# A nanobody against a PqqD family protein

A phenylalanine on a helix marks this site on a PqqD family protein from a Flavobacteriaceae bacterium. Around it lie other hydrophobic side chains, many acidic ones and a short strand. The binder is a 116-residue nanobody. All structures and outcomes here are model predictions, untested by experiment.

Target sequence: MNKITKIKITKEEYKNISKYTAIPIGIVFLEEKKGCYLQGNKEDFEKLLDKLSNYFVEHGTDKKEEINAIGYNIERLIDKLSIIYDEN

Starting nanobody: QVQLQESGGGLVQAGGSLRLSCVASGRYFSKELMVWFRQAPGKERKFVAAIHGEDTKYAESVKGRFTISRDNAKNTVHLQMNSLKPEDTAVYYCHSMPLRSGPGYWGKGTQVTVSS

Folding the sequences together gives this model.
């Protein structure tokens, strides 16, 4: 049985993800009393992580060889979403 | 938690080569985005190279001279540095995305010094 994972994010983080890449159809955005979440299975979150990593490679650094704001945003998003790899 | 350790730095004459290694301990995912940075004294940390899957990206200043690679069986990322120049002198840091360590887990890196 595929485990459904629910990951807390902010509305701003969701908007950033949506700017960077299409969110896999199996991942839904939820607004609940306790906060906002992305919910989906591990495979779909892995696809999202892959898409964000690709965007970092293409857009996450500038011509001065520095990580730009997009790159830092992606770093934080990847760290937050990687909870799917925690053992439970 | 993932911890990264850099090694392979040293003193080398211009034109020489060094091979840096970054060994991940704890959980390591073969599809993680892995990035090398470097920082010279008094300068901002600079991007050097990244690898994600088969995709690589290099800073223009190292393109053609440096090669990033990954050995998933050993949880290791390498940076092969050829045709070294004094401008390459810096502390080199390995960074994994997703990195669970946060800012407080940046290690000391590995020093590369290129003499003319």
């Amino acid at each position: 049985m595929n485990k459904i994972t629910k990951i807390k994010i902010t509305k701003e983080e969701y908007k950033n993800i949506s700017k960077y890449t299409a969110i896999p159809i199996g991942i839904v955005f939820l607004e609940e009393k306790k906060g906002c979440y992305l919910q989906g299975n591990k495979e779909d979150f892995e696809k999202l992580l892959d898409k964000l990593s690709n965007y970092f490679v293409e857009h996450g650094t500038d011509k001065k060889e520095e990580i730009n704001a997009i790159g830092y945003n992606i770093e934080r998003l990847i760290d937050k979403l990687s909870i799917i790899y925690d053992e439970n | 938690q993932v911890q990264l350790q850099e090694s392979g730095g040293g003193l080398v004459q211009a034109g020489g080569s060094l091979r840096l290694s970054c060994v991940a301990s704890g959980r390591y995912f073969s599809k993680e985005l892995m990035v090398w940075f470097r920082q010279a004294p008094g300068k901002e940390r600079k991007f050097v190279a990244a690898i994600h899957g088969e995709d690589t990206k290099y800073a223009e200043s190292v393109k053609g001279r440096f090669t990033i690679s990954r050995d998933n069986a050993k949880n290791t990322v390498h940076l092969q540095m050829n045709s070294l120049k004094p401008e390459d002198t810096a502390v080199y840091y390995c960074h994994s995305m997703p990195l669970r360590s946060g800012p407080g887990y940046w290690g000391k890196g590995t020093q590369v010094t290129v003499s003319s």

Numbering is sequential along each chain, with no antibody numbering scheme. At the start, the binder's CDR1 and CDR3 flank target Phe56, CDR2 lies along the same helix, and the framework meets the strand at target Glu65 to Ile67. Each variant mutates the running best, initially this nanobody, and is compared with it.

## 1. p.Lys57Leu

Binder Lys57, in CDR2, rests against target Val57 and hydrogen-bonds to its backbone. With leucine there, predicted affinity falls, and the starting design stays. Leucine keeps the nonpolar contact but has no side-chain donor, so the lost hydrogen bond is the likely cost.

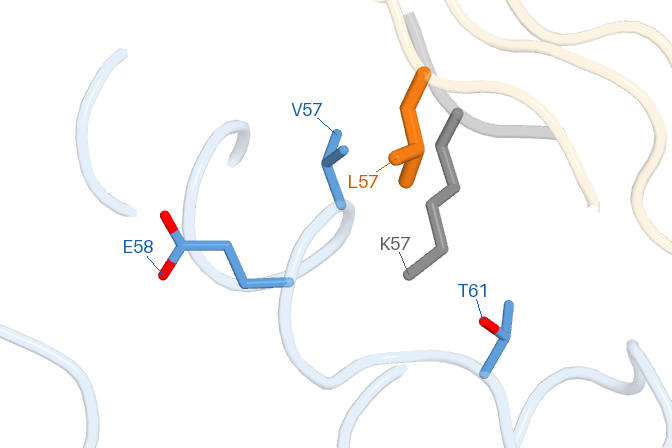
p.Lys57Leu beside target Val57, Glu58 and Thr61, with the old side chain gray, the new one orange and target residues blue. Here and below, any dashes link polar atoms that lie close in one sampled model; some don't hold up in repeat predictions, and the text doesn't count them.

## 2. p.Arg27Asn and p.Met97Phe

In CDR1, Arg27 touches target Tyr85, hydrogen-bonds to its backbone and forms a salt bridge with target Asp86. In CDR3, Met97 lies against target Phe56, Glu75 and Ile78. Computed binding is essentially unchanged, and the pair is not kept. Phe97 has the methionine's partners, while Asn27 finds no lasting contact. Either both changes matter little or they offset each other.

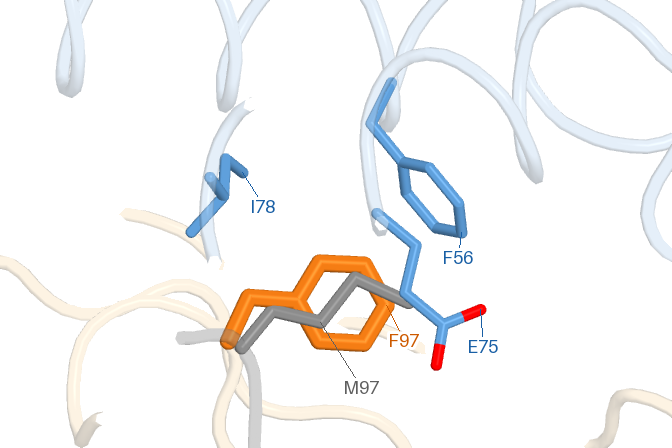
p.Met97Phe with target Phe56, Glu75 and Ile78.

## 3. p.Phe29Leu and p.Leu33Lys

Both positions are in CDR1: Phe29 has no stable target contact, while Leu33 sits against target Ser53 and Phe56. The variant comes out behind in the prediction and is dropped. It cannot be placed reliably on the target. Burying a charge beside the aromatic ring is a plausible cause, though position 29 may contribute.

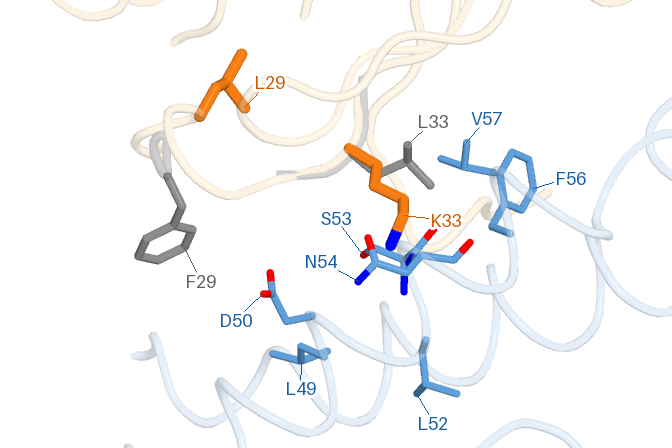
p.Leu33Lys and p.Phe29Leu, laid onto the earlier design's pose, near target Leu49, Ser53, Phe56 and Val57.

## 4. p.Pro98Met and p.Arg100Gly

In CDR3, Pro98 contacts target Ile78 and Ser82. Arg100 touches that serine, hydrogen-bonds to its backbone and pairs with target Asp86. Predicted affinity holds about level, so the running best stands. Met98 reaches target Leu49 instead, and Gly100 only grazes the surface. The arginine's salt bridge seems dispensable, unless the methionine compensates.

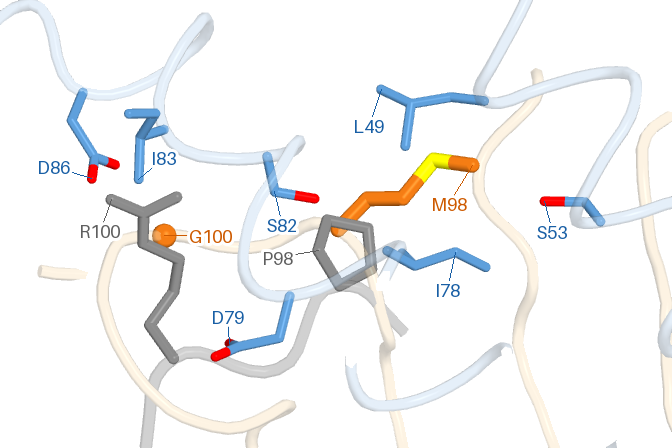
p.Pro98Met and p.Arg100Gly near target Leu49, Ile78, Ser82 and Asp86.

## 5. p.Ala59Gln

Ala59, in CDR2, sits against Glu65 on the target's strand. Glutamine is strongly disfavored by the calculation and is discarded. No dependable binding arrangement emerges. The longer side chain may crowd the spot where binder Phe47 makes a backbone hydrogen bond to the same glutamate.

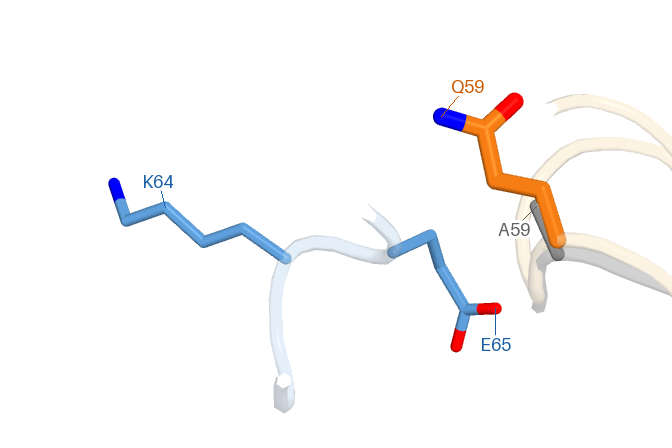
p.Ala59Gln beside target Lys64 and Glu65.

## 6. p.Leu33Val

Leu33 of CDR1 contacts target Ser53 and Phe56. With valine, predicted affinity rises sharply, and this variant becomes the running best.

Val33 keeps both partners, but its surroundings shift. Binder Asp55 now meets target Val57, close to the like-charged target Glu58, and binder Lys57 hydrogen-bonds to the Glu58 backbone. Binder His52 loses its hydrogen bond to target Asp50, binder Ser61 its backbone bond to target Glu65, and binder Pro98 its contact with target Ile78. A shorter hydrophobic side chain may let CDR2 settle more snugly on the helix, although the contacts alone do not explain so large a gain.

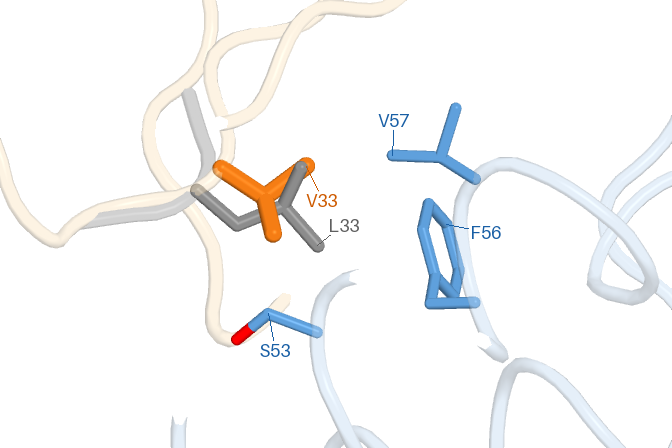
p.Leu33Val with target Ser53, Phe56 and Val57.

## 7. p.Arg27Ala and p.Tyr28Asn

In the running best, CDR1's Arg27 touches target Glu87 and forms a salt bridge with it, while its neighbor Tyr28 leans on target Tyr85. Computed binding goes down, and neither mutation is retained. Ala27 has no persistent partner, Asn28 still meets the target tyrosine, and binder Met97 leaves target Ile78. The cost could come from the missing charge, the missing ring or both.

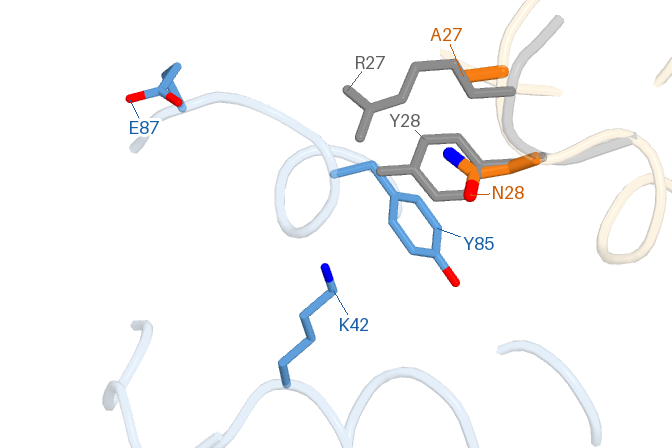
p.Tyr28Asn and p.Arg27Ala near target Lys42, Tyr85 and Glu87.

## 8. p.Lys31Tyr

Lys31, in CDR1, forms a salt bridge with target Glu46 and lies along target Tyr85. Tyrosine comes out far behind in the prediction, so lysine stays. The ring only brushes target Ser53 and Tyr85. Binder His52 and Pro98 regain target Asp50 and Ile78, respectively, while binder Asp55 withdraws from target Val57 and Glu58. A flexible, positive side chain probably suits this acidic patch better than a neutral ring.

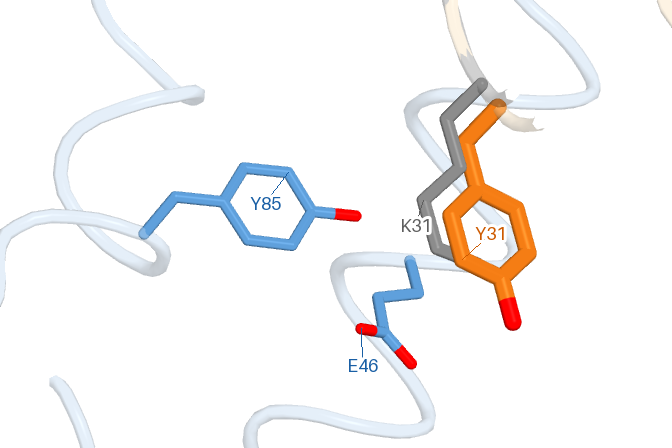
p.Lys31Tyr with target Glu46 and Tyr85.

## 9. p.Ile51Leu and p.Pro98Tyr

Ile51 of CDR2 just grazes target Val57, and Pro98 of CDR3 currently has no consistent partner. The pair is computed to be unfavorable and is set aside.

Leu51 makes no lasting contact, but Tyr98 reaches target Leu49, Ile78 and Tyr85 and hydrogen-bonds to target Ser53. Binder His52 also regains target Asp50. Meanwhile, binder Arg27 loses its salt bridge to target Glu87, and binder Asp55 leaves target Val57. The bulky ring may win its contacts by displacing other loops, though the leucine could share the blame.

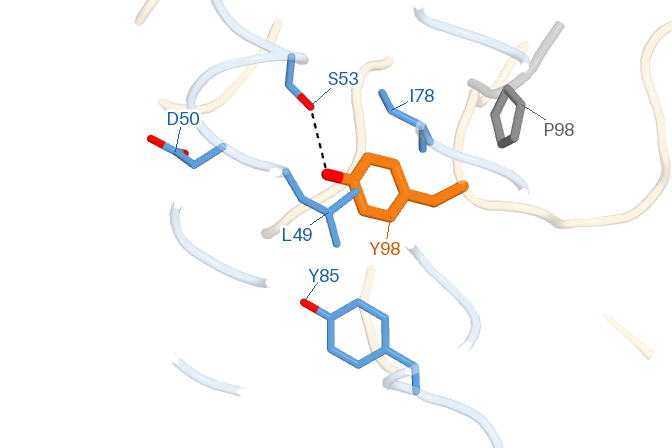
p.Pro98Tyr, with the old binder laid onto the new pose, among target Leu49, Ser53, Ile78 and Tyr85.

## 10. p.Asp55Asn

Asp55, in CDR2, rests on target Val57 with its negative charge near target Glu58. Asparagine is favored by the calculation and joins Val33 in the running best. Asn55 keeps the valine contact and hydrogen-bonds to target Asn54 and Glu58. An amide of nearly the same shape probably helps by replacing charge repulsion with a hydrogen-bond donor.

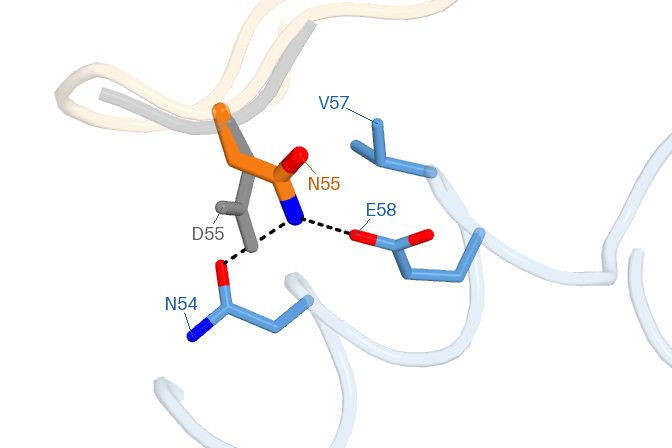
p.Asp55Asn with target Asn54, Val57 and Glu58.

## 11. p.Arg27Tyr and p.Ile51Tyr

Arg27 of CDR1 now lacks a stable partner, and Ile51 of CDR2 only skims target Val57. Predicted affinity falls with the two tyrosines, which are not carried forward. Neither ring adds a contact, and binder Tyr28 loses target Tyr85. A disturbed CDR1 is one possible reason, but the two mutations cannot be separated.

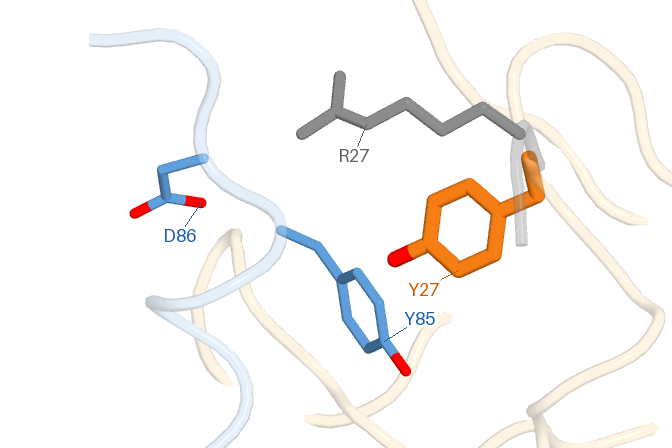
p.Arg27Tyr near target Tyr85 and Asp86.

## 12. p.Pro98Leu and p.Arg100Gly

Here CDR3's Pro98 contacts target Ile78 and Ser82. Arg100 touches target Ser82 and Ile83, hydrogen-bonds to the backbone of target Asp79 and pairs with target Asp86. The calculation finds little difference, and the running best is unchanged. Both replacements make only glancing contact. As in variant 4, this part of the loop appears to contribute less than its contacts suggest.

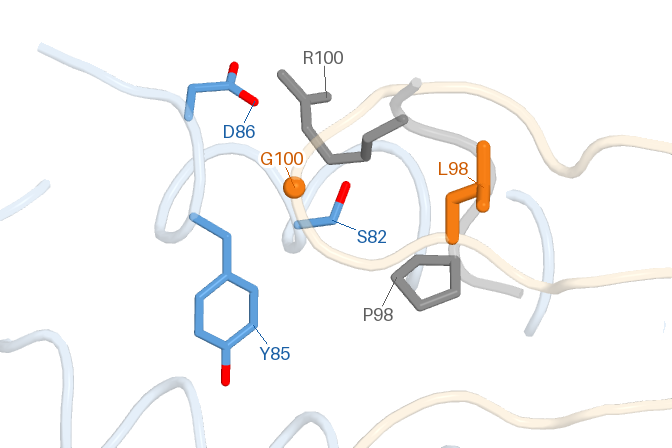
p.Arg100Gly and p.Pro98Leu, with the old binder laid onto the new pose, near target Ser82, Tyr85 and Asp86.

## 13. p.Val33Gln

Val33, in CDR1, nestles against target Ser53 and Phe56. Computed binding goes down steeply with glutamine, so valine remains. Gln33 retains the serine but loses the phenylalanine. In CDR2, His52 loses its hydrogen bond to target Asn54, and Asn55 lets go of target Val57 and Glu58. Together with the leucine and lysine results, this suggests that position 33 needs a compact nonpolar group for the adjacent loop to seat well.

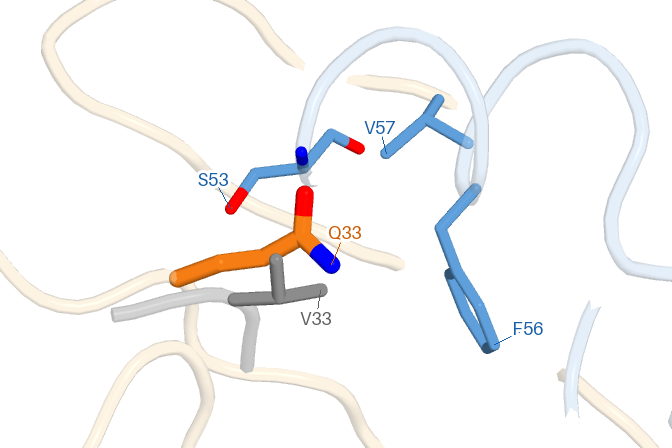
p.Val33Gln with target Ser53, Phe56 and Val57.

## 14. p.His52Phe and p.Met97Leu

His52 of CDR2 hydrogen-bonds to target Asp50 and Asn54 and lies against Asp50 and Ser53. Met97 of CDR3 contacts target Phe56 and Glu75. The variant comes out ahead in the prediction, and both mutations enter the running best.

Phe52 covers target Asp50, Ser53 and Asn54 without hydrogen bonds, and Leu97 keeps target Phe56. Binder Lys31 gains a salt bridge to target Asp50, and binder Pro98 meets target Asp79, while binder Arg100 leaves target Ser82. Better nonpolar packing and the new charge pair may outweigh the lost hydrogen bonds, but neither mutation can be credited alone.

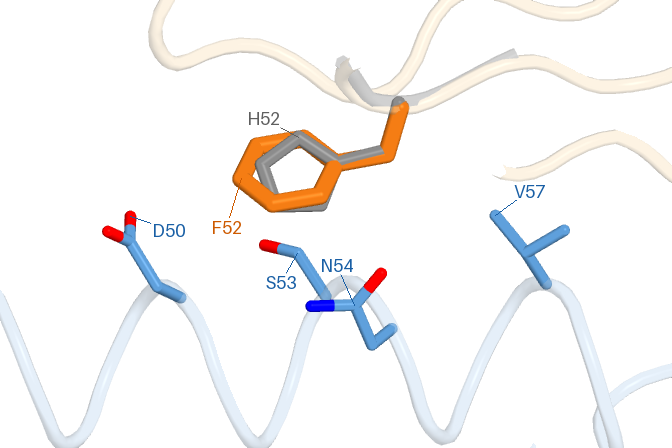
p.His52Phe with target Asp50, Ser53, Asn54 and Val57.

## 15. p.Phe52Asp and p.Leu97Gln

Binder Phe52 spans target Asp50, Ser53 and Asn54, and binder Leu97 touches target Phe56. The polar pair is computed to be highly unfavorable and is discarded. The variant's position on the target becomes uncertain. Aspartate would bring a like charge toward target Asp50, and glutamine would put an amide against the aromatic ring; either could be responsible.

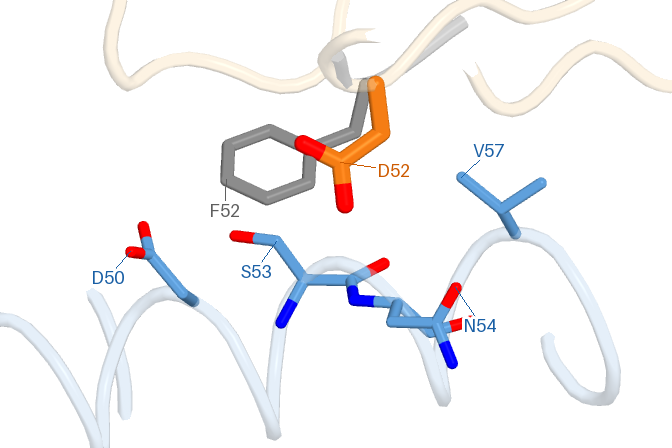
p.Phe52Asp near target Asp50, Ser53, Asn54 and Val57.

## 16. p.Ala50Ser

Ala50, in CDR2, makes only slight contact with target Val57. Serine is about neutral in the prediction, and alanine is kept. Ser50 touches the valine just as lightly, and its hydroxyl gains no target partner, which probably explains the lack of effect.

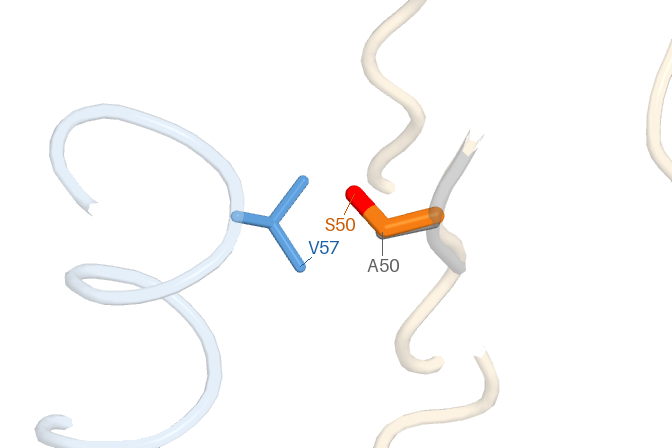
p.Ala50Ser beside target Val57.

## 17. p.Ala59Asn

Ala59 of CDR2 still lies against target Glu65. Predicted affinity falls with asparagine, leaving the running best in place. Asn59 keeps that contact, binder Arg27 gains a salt bridge to target Glu87, and binder Lys57 hydrogen-bonds to target Thr61. These contacts do not explain the decline, but the earlier glutamine result also points to little room for an amide here.

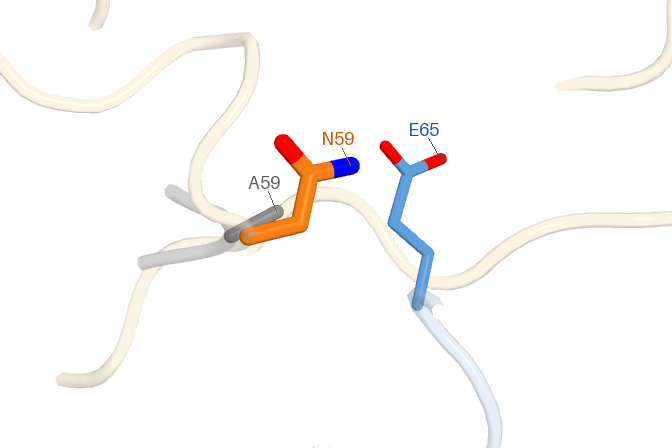
p.Ala59Asn beside target Glu65.

## The final design

The overall best is variant 14, carrying p.Leu33Val, p.His52Phe, p.Asp55Asn and p.Met97Leu. It comes out far ahead of the start in the prediction, with a confidently modelled interface.

Final nanobody: QVQLQESGGGLVQAGGSLRLSCVASGRYFSKEVMVWFRQAPGKERKFVAAIFGENTKYAESVKGRFTISRDNAKNTVHLQMNSLKPEDTAVYYCHSLPLRSGPGYWGKGTQVTVSS

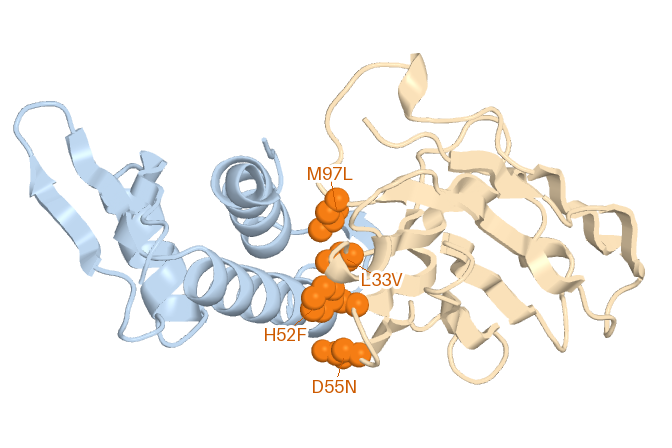
The final complex, with the target pale blue, the binder pale orange and side chains that differ from the start as orange spheres.

## What this target wants

The predictions favor compact hydrophobic side chains around target Phe56: valine at binder position 33, with leucine at 97. That leucine is supported only in combination with phenylalanine at 52, which covers the helix nearby. Along the helix's polar edge, they favor lysine at 31 for target Glu46 or Asp50, asparagine at 55 for target Asn54 and Glu58, and lysine at 57 to reach the backbone.

At the strand, alanine is preferred at binder position 59. Framework Phe37, Lys46, Phe47 and Ser61 contact this region in both the first and final models, though none was varied. Binder Tyr28 rests on target Tyr85 and seems worth keeping, while Arg100 appears replaceable.

The calculations argue against long or polar side chains at binder position 33, amides at 59, negative charge facing the target's carboxylates, and trading Lys31 or Lys57 for the uncharged residues tried. No variant that introduces a tyrosine is favored, even when the ring makes new contacts.